# Substitutions in a nanobody designed against ThiS

The target was the sulfur carrier protein ThiS from Veillonella: MDLIVNGEPKHVVGKQLHLVLDELGYSGKHFVVELNGEILSKEAYTTTKLTAADRLEIVSFVGGG

The starting binder was a nanobody: QWQLVESGGGLVQAGGSLRLSCTASGFTFSDYRMAWYRQTAGNEREWVAFINLRSQTAYAKSVKGRFTISRDNAKNTVYLQMNSLKPEDTAVYYCATVEILGVGRDYQHWGQGTPVTVSS

Predicted starting complex, target first:
């Protein structure tokens, strides 16, 4: 399916958020995920199912500890 | 010219409160996600709090429940309300725009910082 990730179209195979984050190379770092403008808690990563044209913004914190 | 100017820091006793302000100019403030960071001498800056375009928030574990970030887009200002302060909260506090992962552009802008000292 095709998503919008950080403003760019991306094709992904996974349908669950945590799998998609791993597929795109975003794992284990200090970041926040917005799905269609909504901040998701890390607890929701394994239960959130994505659909085509969903918008993900993956936001990093410089110097993250 | 992009500017971020922090204010509101000072000396406070443990258990006290401070409210920090950060006023932006020279860019469309409402288009940017904002964060507060803090830094102690000899260490890297540590993320504290984040606010997105819809005013939703996220916090570092060490401050969750004690600090509140908010924004007023009409005043081009982001705030950090700091309650139940501890000596370990002593740092220089910075506001900044937030970098999006996977974007090859450096749009992170920093203020000059406002010092906070929490005495025991």
């Amino acid at each position: 399916m095709d998503l919008i990730v950080n403003g760019e179209p991306k094709h992904v195979v996974g349908k669950q958020l945590h799998l998609v984050l791993d597929e795109l190379g975003y794992s284990g770092k200090h970041f926040v995920v917005e799905l269609n403008g909504e901040i998701l808690s890390k607890e929701a990563y394994t239960t959130t199912k994505l659909t085509a044209a969903d918008r993900l913004e993956i936001v990093s914190f410089v110097g993250g500890g | 010219q992009w500017q971020l100017v922090e204010s509101g820091g000072g000396l406070v006793q443990a258990g006290g409160s401070l409210r920090l302000s950060c006023t932006a100019s020279g860019f469309t403030f409402s288009d940017y996600r904002m964060a507060w960071y803090r830094q102690t001498a000899g260490n890297e800056r540590e993320w504290v709090a984040f606010i997105n375009l819809r005013s939703q928030t996220a916090y570092a574990k060490s401050v969750k429940g004690r600090f509140t970030i908010s924004r007023d887009n009409a005043k081009n200002t982001v705030y950090l309300q700091m309650n139940s302060l501890k000596p370990e909260d002593t740092a220089v506090y910075y506001c900044a725009t937030v970098e999006i992962l996977g974007v090859g552009r450096d749009y992170q802008h920093w203020g000059q910082g406002t010092p906070v000292t929490v005495s025991s």

The site on ThiS combined hydrophobic residues (Val32, Ile39, Val59, Phe61) with acidic ones (Glu34, Glu38) and accessible strand backbone. The binder's Phe50 lay across the hydrophobic patch, its Arg33, Asn52, Arg54 and Gln56 met the acids, and its CDR3 loop reached target Asn6 and ran beside target residues 58 to 60. Numbering is sequential along each chain.

All structures and effects came from computational prediction, and no binding was measured. Each variant was made from the best design so far, called the template, and compared with it.

## N52G and L101W

When N52G and L101W were put into the binder, predicted affinity fell sharply. In the template, Asn52 of CDR2 hydrogen-bonded to target Glu34, and Leu101 of CDR3 nestled against target Tyr26, Phe31 and Ile58. The variant could not be placed reliably, and the two effects could not be separated.

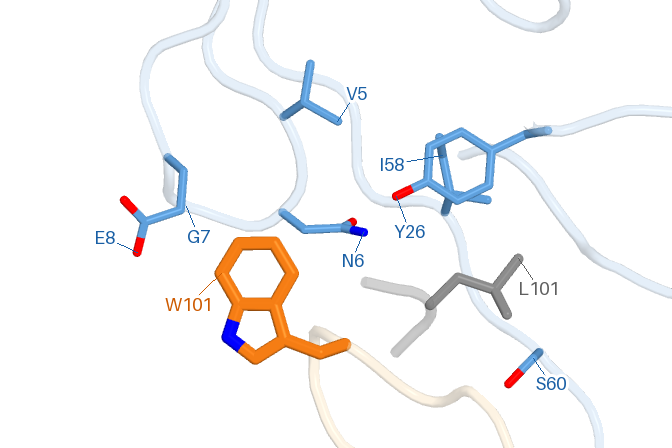
L101W overlaid on the template's pose, with the old side chain gray, the new one orange, and target residues including Asn6, Tyr26 and Ile58 blue. These views use one predicted model apiece and draw its polar contacts as dashes; the discussion ignores those that don't recur across predictions.

## N52R, Q56L and Q108D

Given N52R, Q56L and Q108D, the binder was expected to bind far worse. No dependable complex emerged. Leucine could not reproduce the side-chain hydrogen bonding of Gln56, which had engaged target Glu38 and Ile39, and arginine may have crowded position 52. Gln108 of CDR3 had only grazed target Val62.

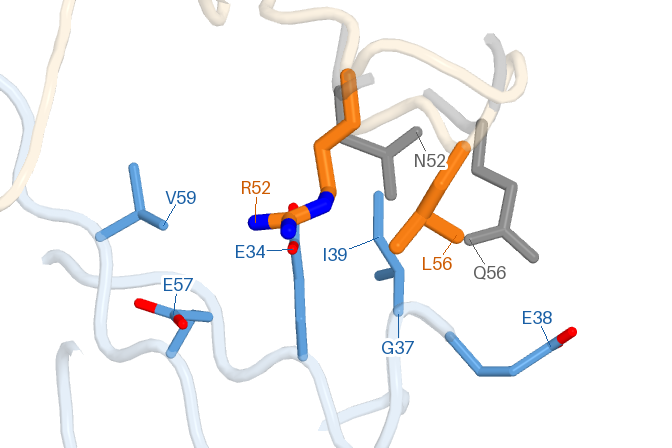
N52R and Q56L overlaid on the template's pose, near target Glu34, Glu38 and Ile39.

## R33N and N52D

The next pair, R33N and N52D, hurt predicted binding. It removed the salt bridge from Arg33 of CDR1 to target Glu34 and put an acid where Asn52 had met that same glutamate. Repulsion was a plausible cause, although the variant's position was uncertain.

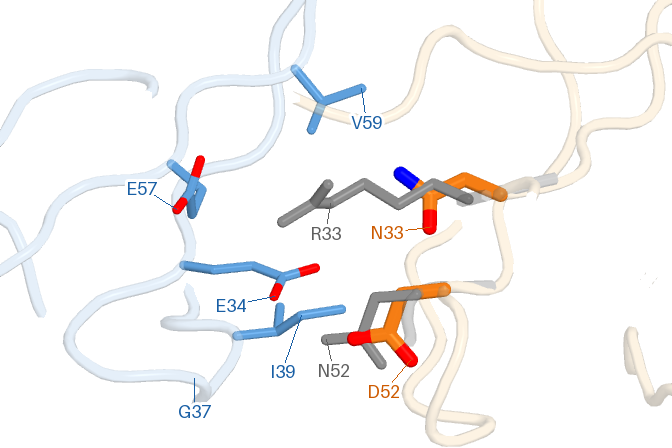
R33N and N52D with target Glu34, Ile39 and Val59.

## L101G

L101G was roughly neutral for predicted binding. Glycine gave up leucine's packing and backbone hydrogen bonds, merely brushing target Asn6, and binder Tyr37 lost contact with target Phe61. The contacts did not explain why this cost so little. The template kept leucine.

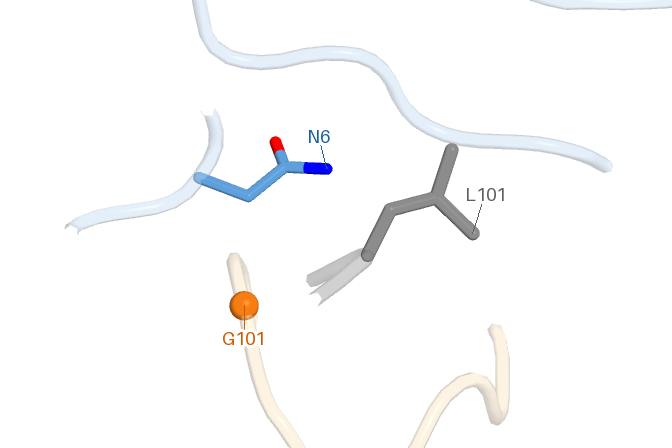
L101G beside target Asn6, with the old binder overlaid on the new pose.

## D106L

When D106L was introduced into CDR3, predicted affinity rose. Aspartate had no steady partner, whereas leucine packed against target Val59, a surface that presumably suited a nonpolar neighbor. Binder Trp47 and Ala58 gained contact with target Val32, Val98 lost its packing, and binder Gly102 replaced Leu101 in bonding to target Asn6. This variant became the template.

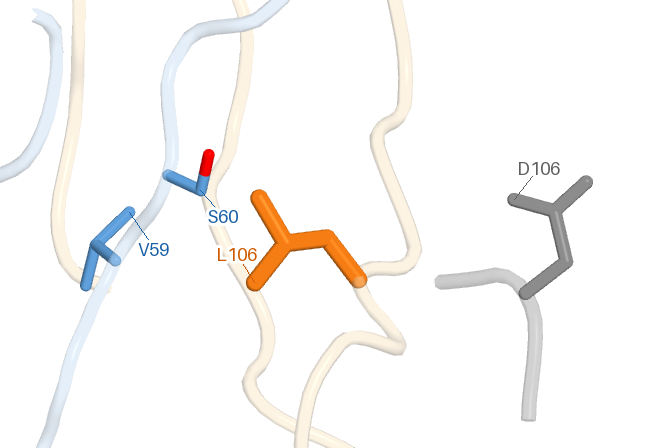
D106L beside target Val59 and Ser60, with the old binder overlaid on the new pose.

## Q108Y

With Q108Y, the binder was predicted to bind worse. Glutamine had made no lasting contact here, and tyrosine only skimmed target Ser60 and Phe61. That apparently failed to offset losses elsewhere, including the bonds from binder Arg54 to target Glu38 and from binder Gly102 to target Asn6.

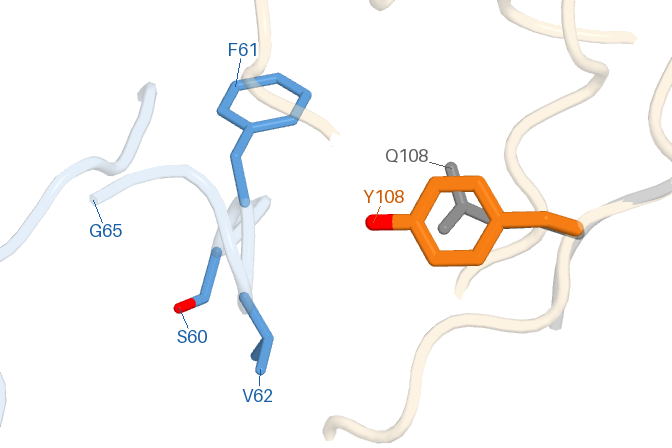
Q108Y with target Ser60, Phe61 and Val62.

## A58I

A58I, in CDR2, hurt modelled binding. Isoleucine touched target Val32 as alanine had, but binder Trp47 lost that valine and binder Gln56 lost its hydrogen bond to target Glu38. The bulkier side chain may have displaced its neighbors.

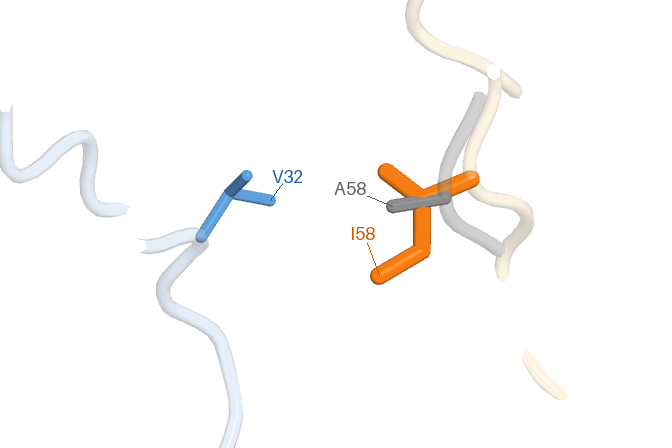
A58I beside target Val32.

## M34E, V98I and Q108Y

Together, M34E, V98I and Q108Y were favorable for predicted binding. Ile98 packed against target Val59, which the shorter valine had scarcely reached, and Tyr108 now hydrogen-bonded to the backbone of target Ser60. The binder's own residue 34, in CDR1, made no steady contact before or after.

All three entered the template, although binder Trp47 and Ala58 left target Val32 and Asn52 lost its hydrogen bond to target Glu34. Since Q108Y alone had been unfavorable, the gain evidently required one or both companions.

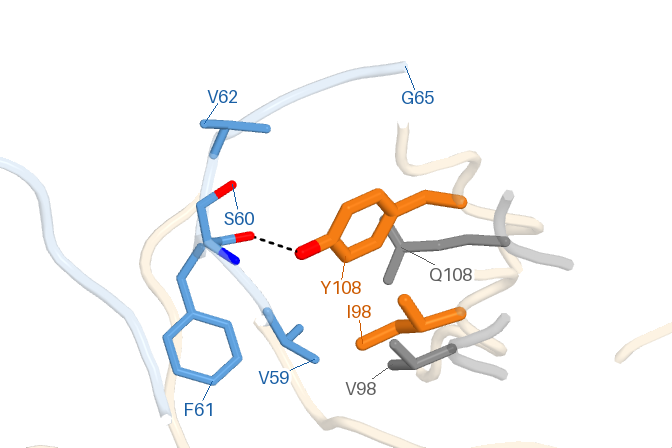
V98I and Q108Y with target Val59, Ser60 and Val62.

## F50L

When F50L was put into CDR2, computed affinity fell. The phenyl ring had spanned target Val32, Ile39, Val59 and Phe61, while leucine reached only Val32, suggesting that breadth mattered as well as hydrophobicity. A new salt bridge from binder Arg33 to target Glu57 did not compensate.

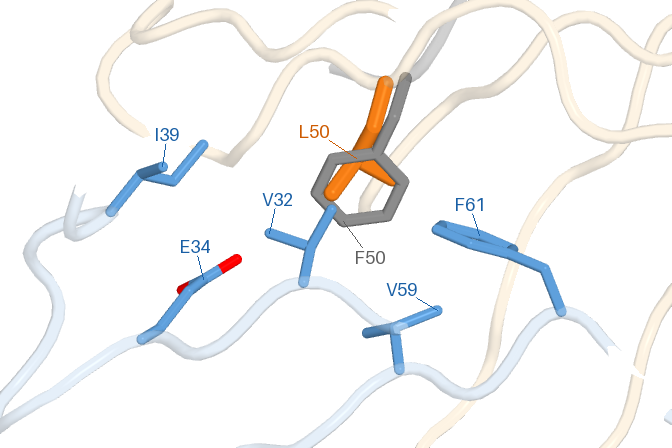
F50L among target Val32, Ile39, Val59 and Phe61.

## I100T

Given I100T, the binder was expected to bind much worse. Ile100 of CDR3 had rested on target Asn6 and Val59, but the smaller, more polar threonine made only glancing contact with target Asn6 and Glu57. Lost nonpolar packing probably outweighed a new backbone bond from binder Gly104 to target Asn6.

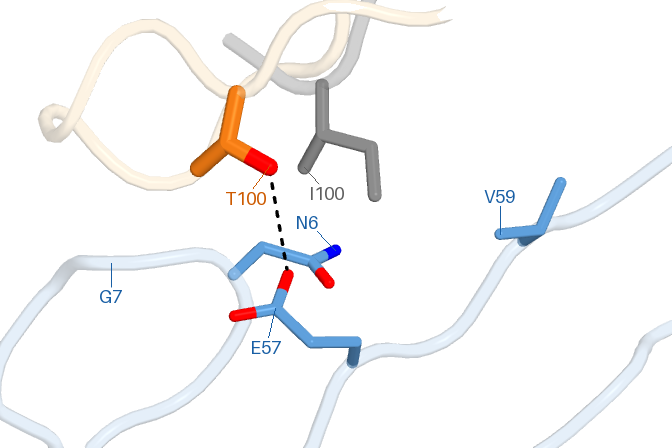
I100T with target Asn6, Glu57 and Val59.

## R54Y

In the case of R54Y, in CDR2, predicted binding hardly changed. Tyrosine kept the contact with target Gly37 but lost the salt bridge to target Glu38, while binder framework residues Glu44 and Arg45 gained hydrogen bonds to target Gly64. The bridge seemed dispensable or compensated, and the template stayed as it was.

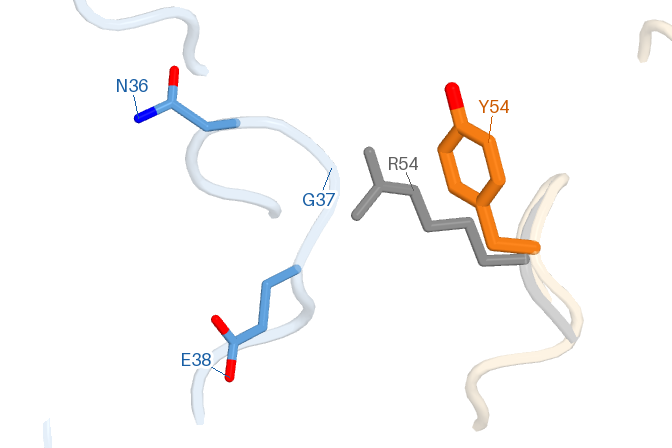
R54Y with target Asn36, Gly37 and Glu38.

## R33F, G102S and L106I

R33F, G102S and L106I were jointly very unfavorable for predicted binding. Phenylalanine could not replace the charge that Arg33 offered target Glu34. The other substitutions altered residues that had met target Asn6 and Val59, and without a trustworthy structure the cause remained unresolved.

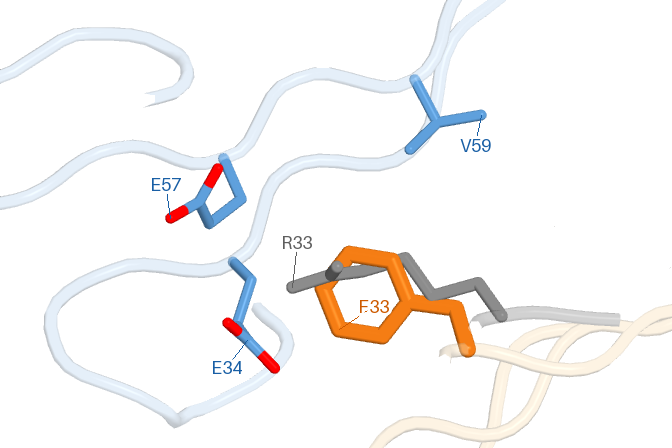
R33F with target Glu34, Glu57 and Val59.

## N52K and V103I

When N52K and V103I were introduced, predicted affinity dropped steeply. Asn52 had fitted against target Glu34 and Ile39, and Val103 of CDR3 against target Val5 and Lys10. Lysine may have been too long despite its complementary charge, but no reliable arrangement was found to test this.

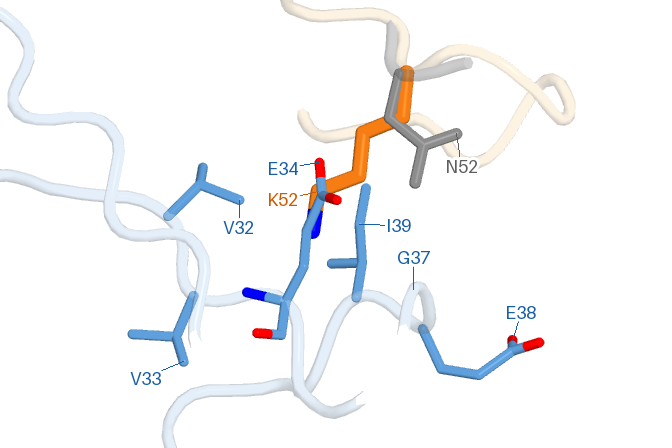
N52K overlaid on the template's pose, near target Glu34, Gly37 and Ile39.

## F50M, N52K and G102Y

With F50M, N52K and G102Y, the binder was predicted to bind far worse. Its placement became uncertain. It lacked the ring covering the target's hydrophobic patch, the compact Asn52, and the flexible glycine whose backbone bonded to target Asn6, any of which could have mattered.

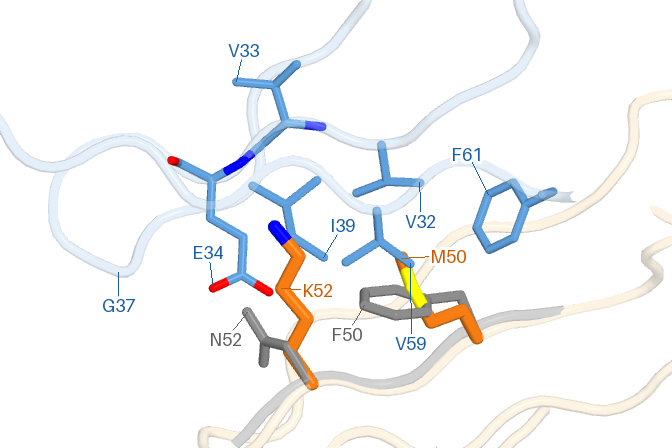
F50M and N52K overlaid on the template's pose, near target Val32, Glu34 and Phe61.

## F50L, N52D and R105L

The combination of F50L, N52D and R105L badly hurt modelled binding. Leu50 again reached only target Val32, Asp52 brought a negative charge close to target Glu34, and Leu105 in CDR3 gave up a salt bridge to target Glu8. Reduced packing and repulsion may have added together.

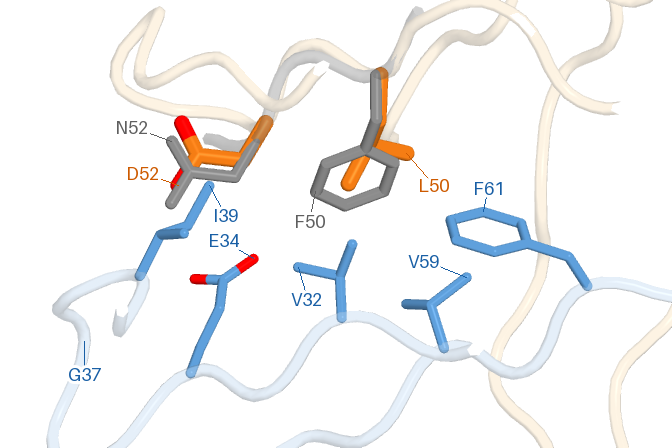
F50L and N52D with target Val32, Glu34 and Ile39.

## F50Q and I100L

F50Q with I100L was strongly unfavorable for predicted binding. Gln50 retained target Val32 and Val59 but lost Ile39 and Phe61, while Leu100 retained target Asn6 but lost Val59. Binder Arg54 and Gln56 also lost their bonds to target Glu38. Thinner coverage of the hydrophobic patch probably contributed.

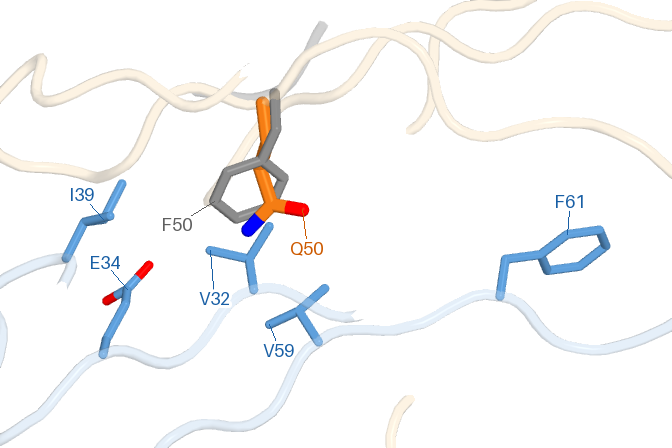
F50Q among target Val32, Ile39, Val59 and Phe61.

## R33Q, G102Y and Y108R

When R33Q, G102Y and Y108R were put in, computed affinity fell greatly. The replaced residues had bonded to target Glu34, Asn6 and Ser60, respectively. No credible complex was obtained, so the missing charge at position 33 was only one possible explanation.

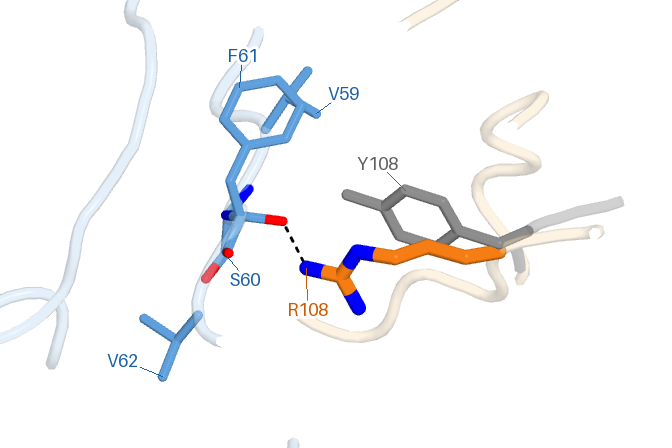
Y108R with target Ser60, Phe61 and Val62.

## R54S and R105K

Given R54S and R105K, the binder was expected to bind better. The arginines had formed salt bridges to target Glu38 and Glu8, respectively, yet neither replacement made a steady contact. The contacts therefore did not account for the gain. Both substitutions entered the template.

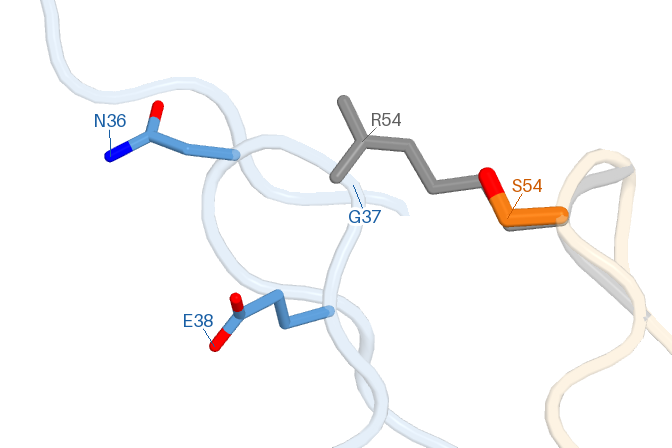
R54S with target Asn36, Gly37 and Glu38.

## R33A, G102I and Y108M

The set R33A, G102I and Y108M severely hurt predicted binding. It removed the salt bridge to target Glu34, put a branched residue where glycine had met target Asn6, and removed the tyrosine that engaged target Ser60 and Val62. The variant could not be positioned with confidence, leaving each contribution unknown.

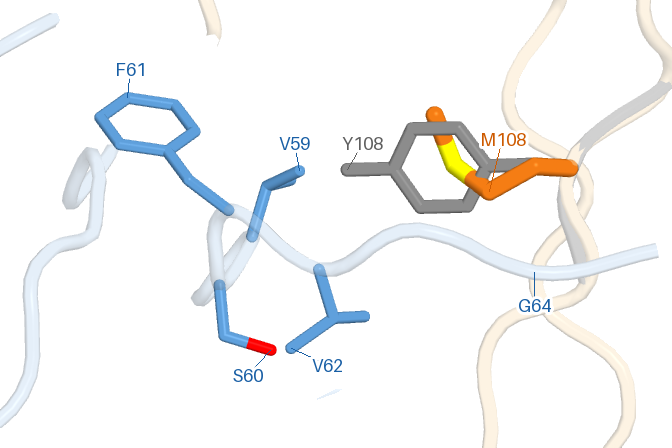
Y108M overlaid on the template's pose, near target Ser60, Phe61 and Val62.

## The resulting design

The best design carried M34E, R54S, V98I, R105K, D106L and Q108Y. It had a confidently modelled interface and was predicted to bind far better than the starting nanobody.

Its sequence was: QWQLVESGGGLVQAGGSLRLSCTASGFTFSDYREAWYRQTAGNEREWVAFINLSSQTAYAKSVKGRFTISRDNAKNTVYLQMNSLKPEDTAVYYCATIEILGVGKLYYHWGQGTPVTVSS

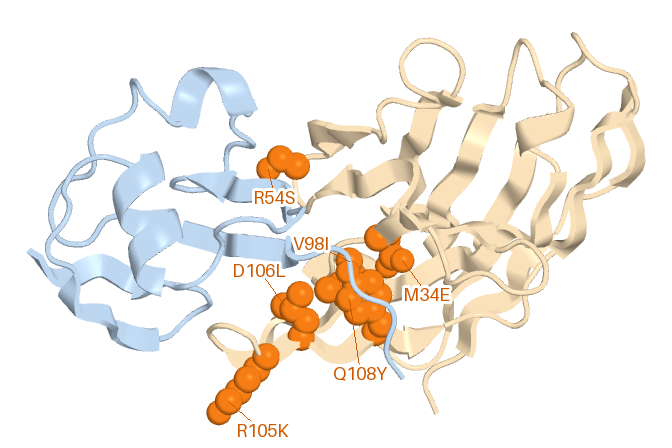
The final complex, with ThiS pale blue, the binder pale orange, and side chains that differ from the start as orange spheres.

## What ThiS asked of a binder

The predictions favored broad nonpolar coverage of target Val32, Ile39 and Val59, supplied by an aromatic ring at binder position 50 and aliphatic side chains at 98, 100 and 106. Single substitutions supported Phe50, Ile100 and Leu106, whereas Ile98 was tested only in combination.

Around this core, they favored binder Arg33 and a compact, neutral Asn52 beside target Glu34, and Gly102 beside target Asn6. Every variant that altered these fared worse, though always with other substitutions present. Binder Tyr108 bonded to the target backbone in the best design but was unfavorable when introduced alone.

The predictions argued against smaller or polar residues at binder positions 50 and 100, added bulk at 58 and, less certainly, either charge at 52. The Leu101 side chain and the salt bridges from binder positions 54 and 105 appeared dispensable, so a visible contact was not necessarily a valuable one.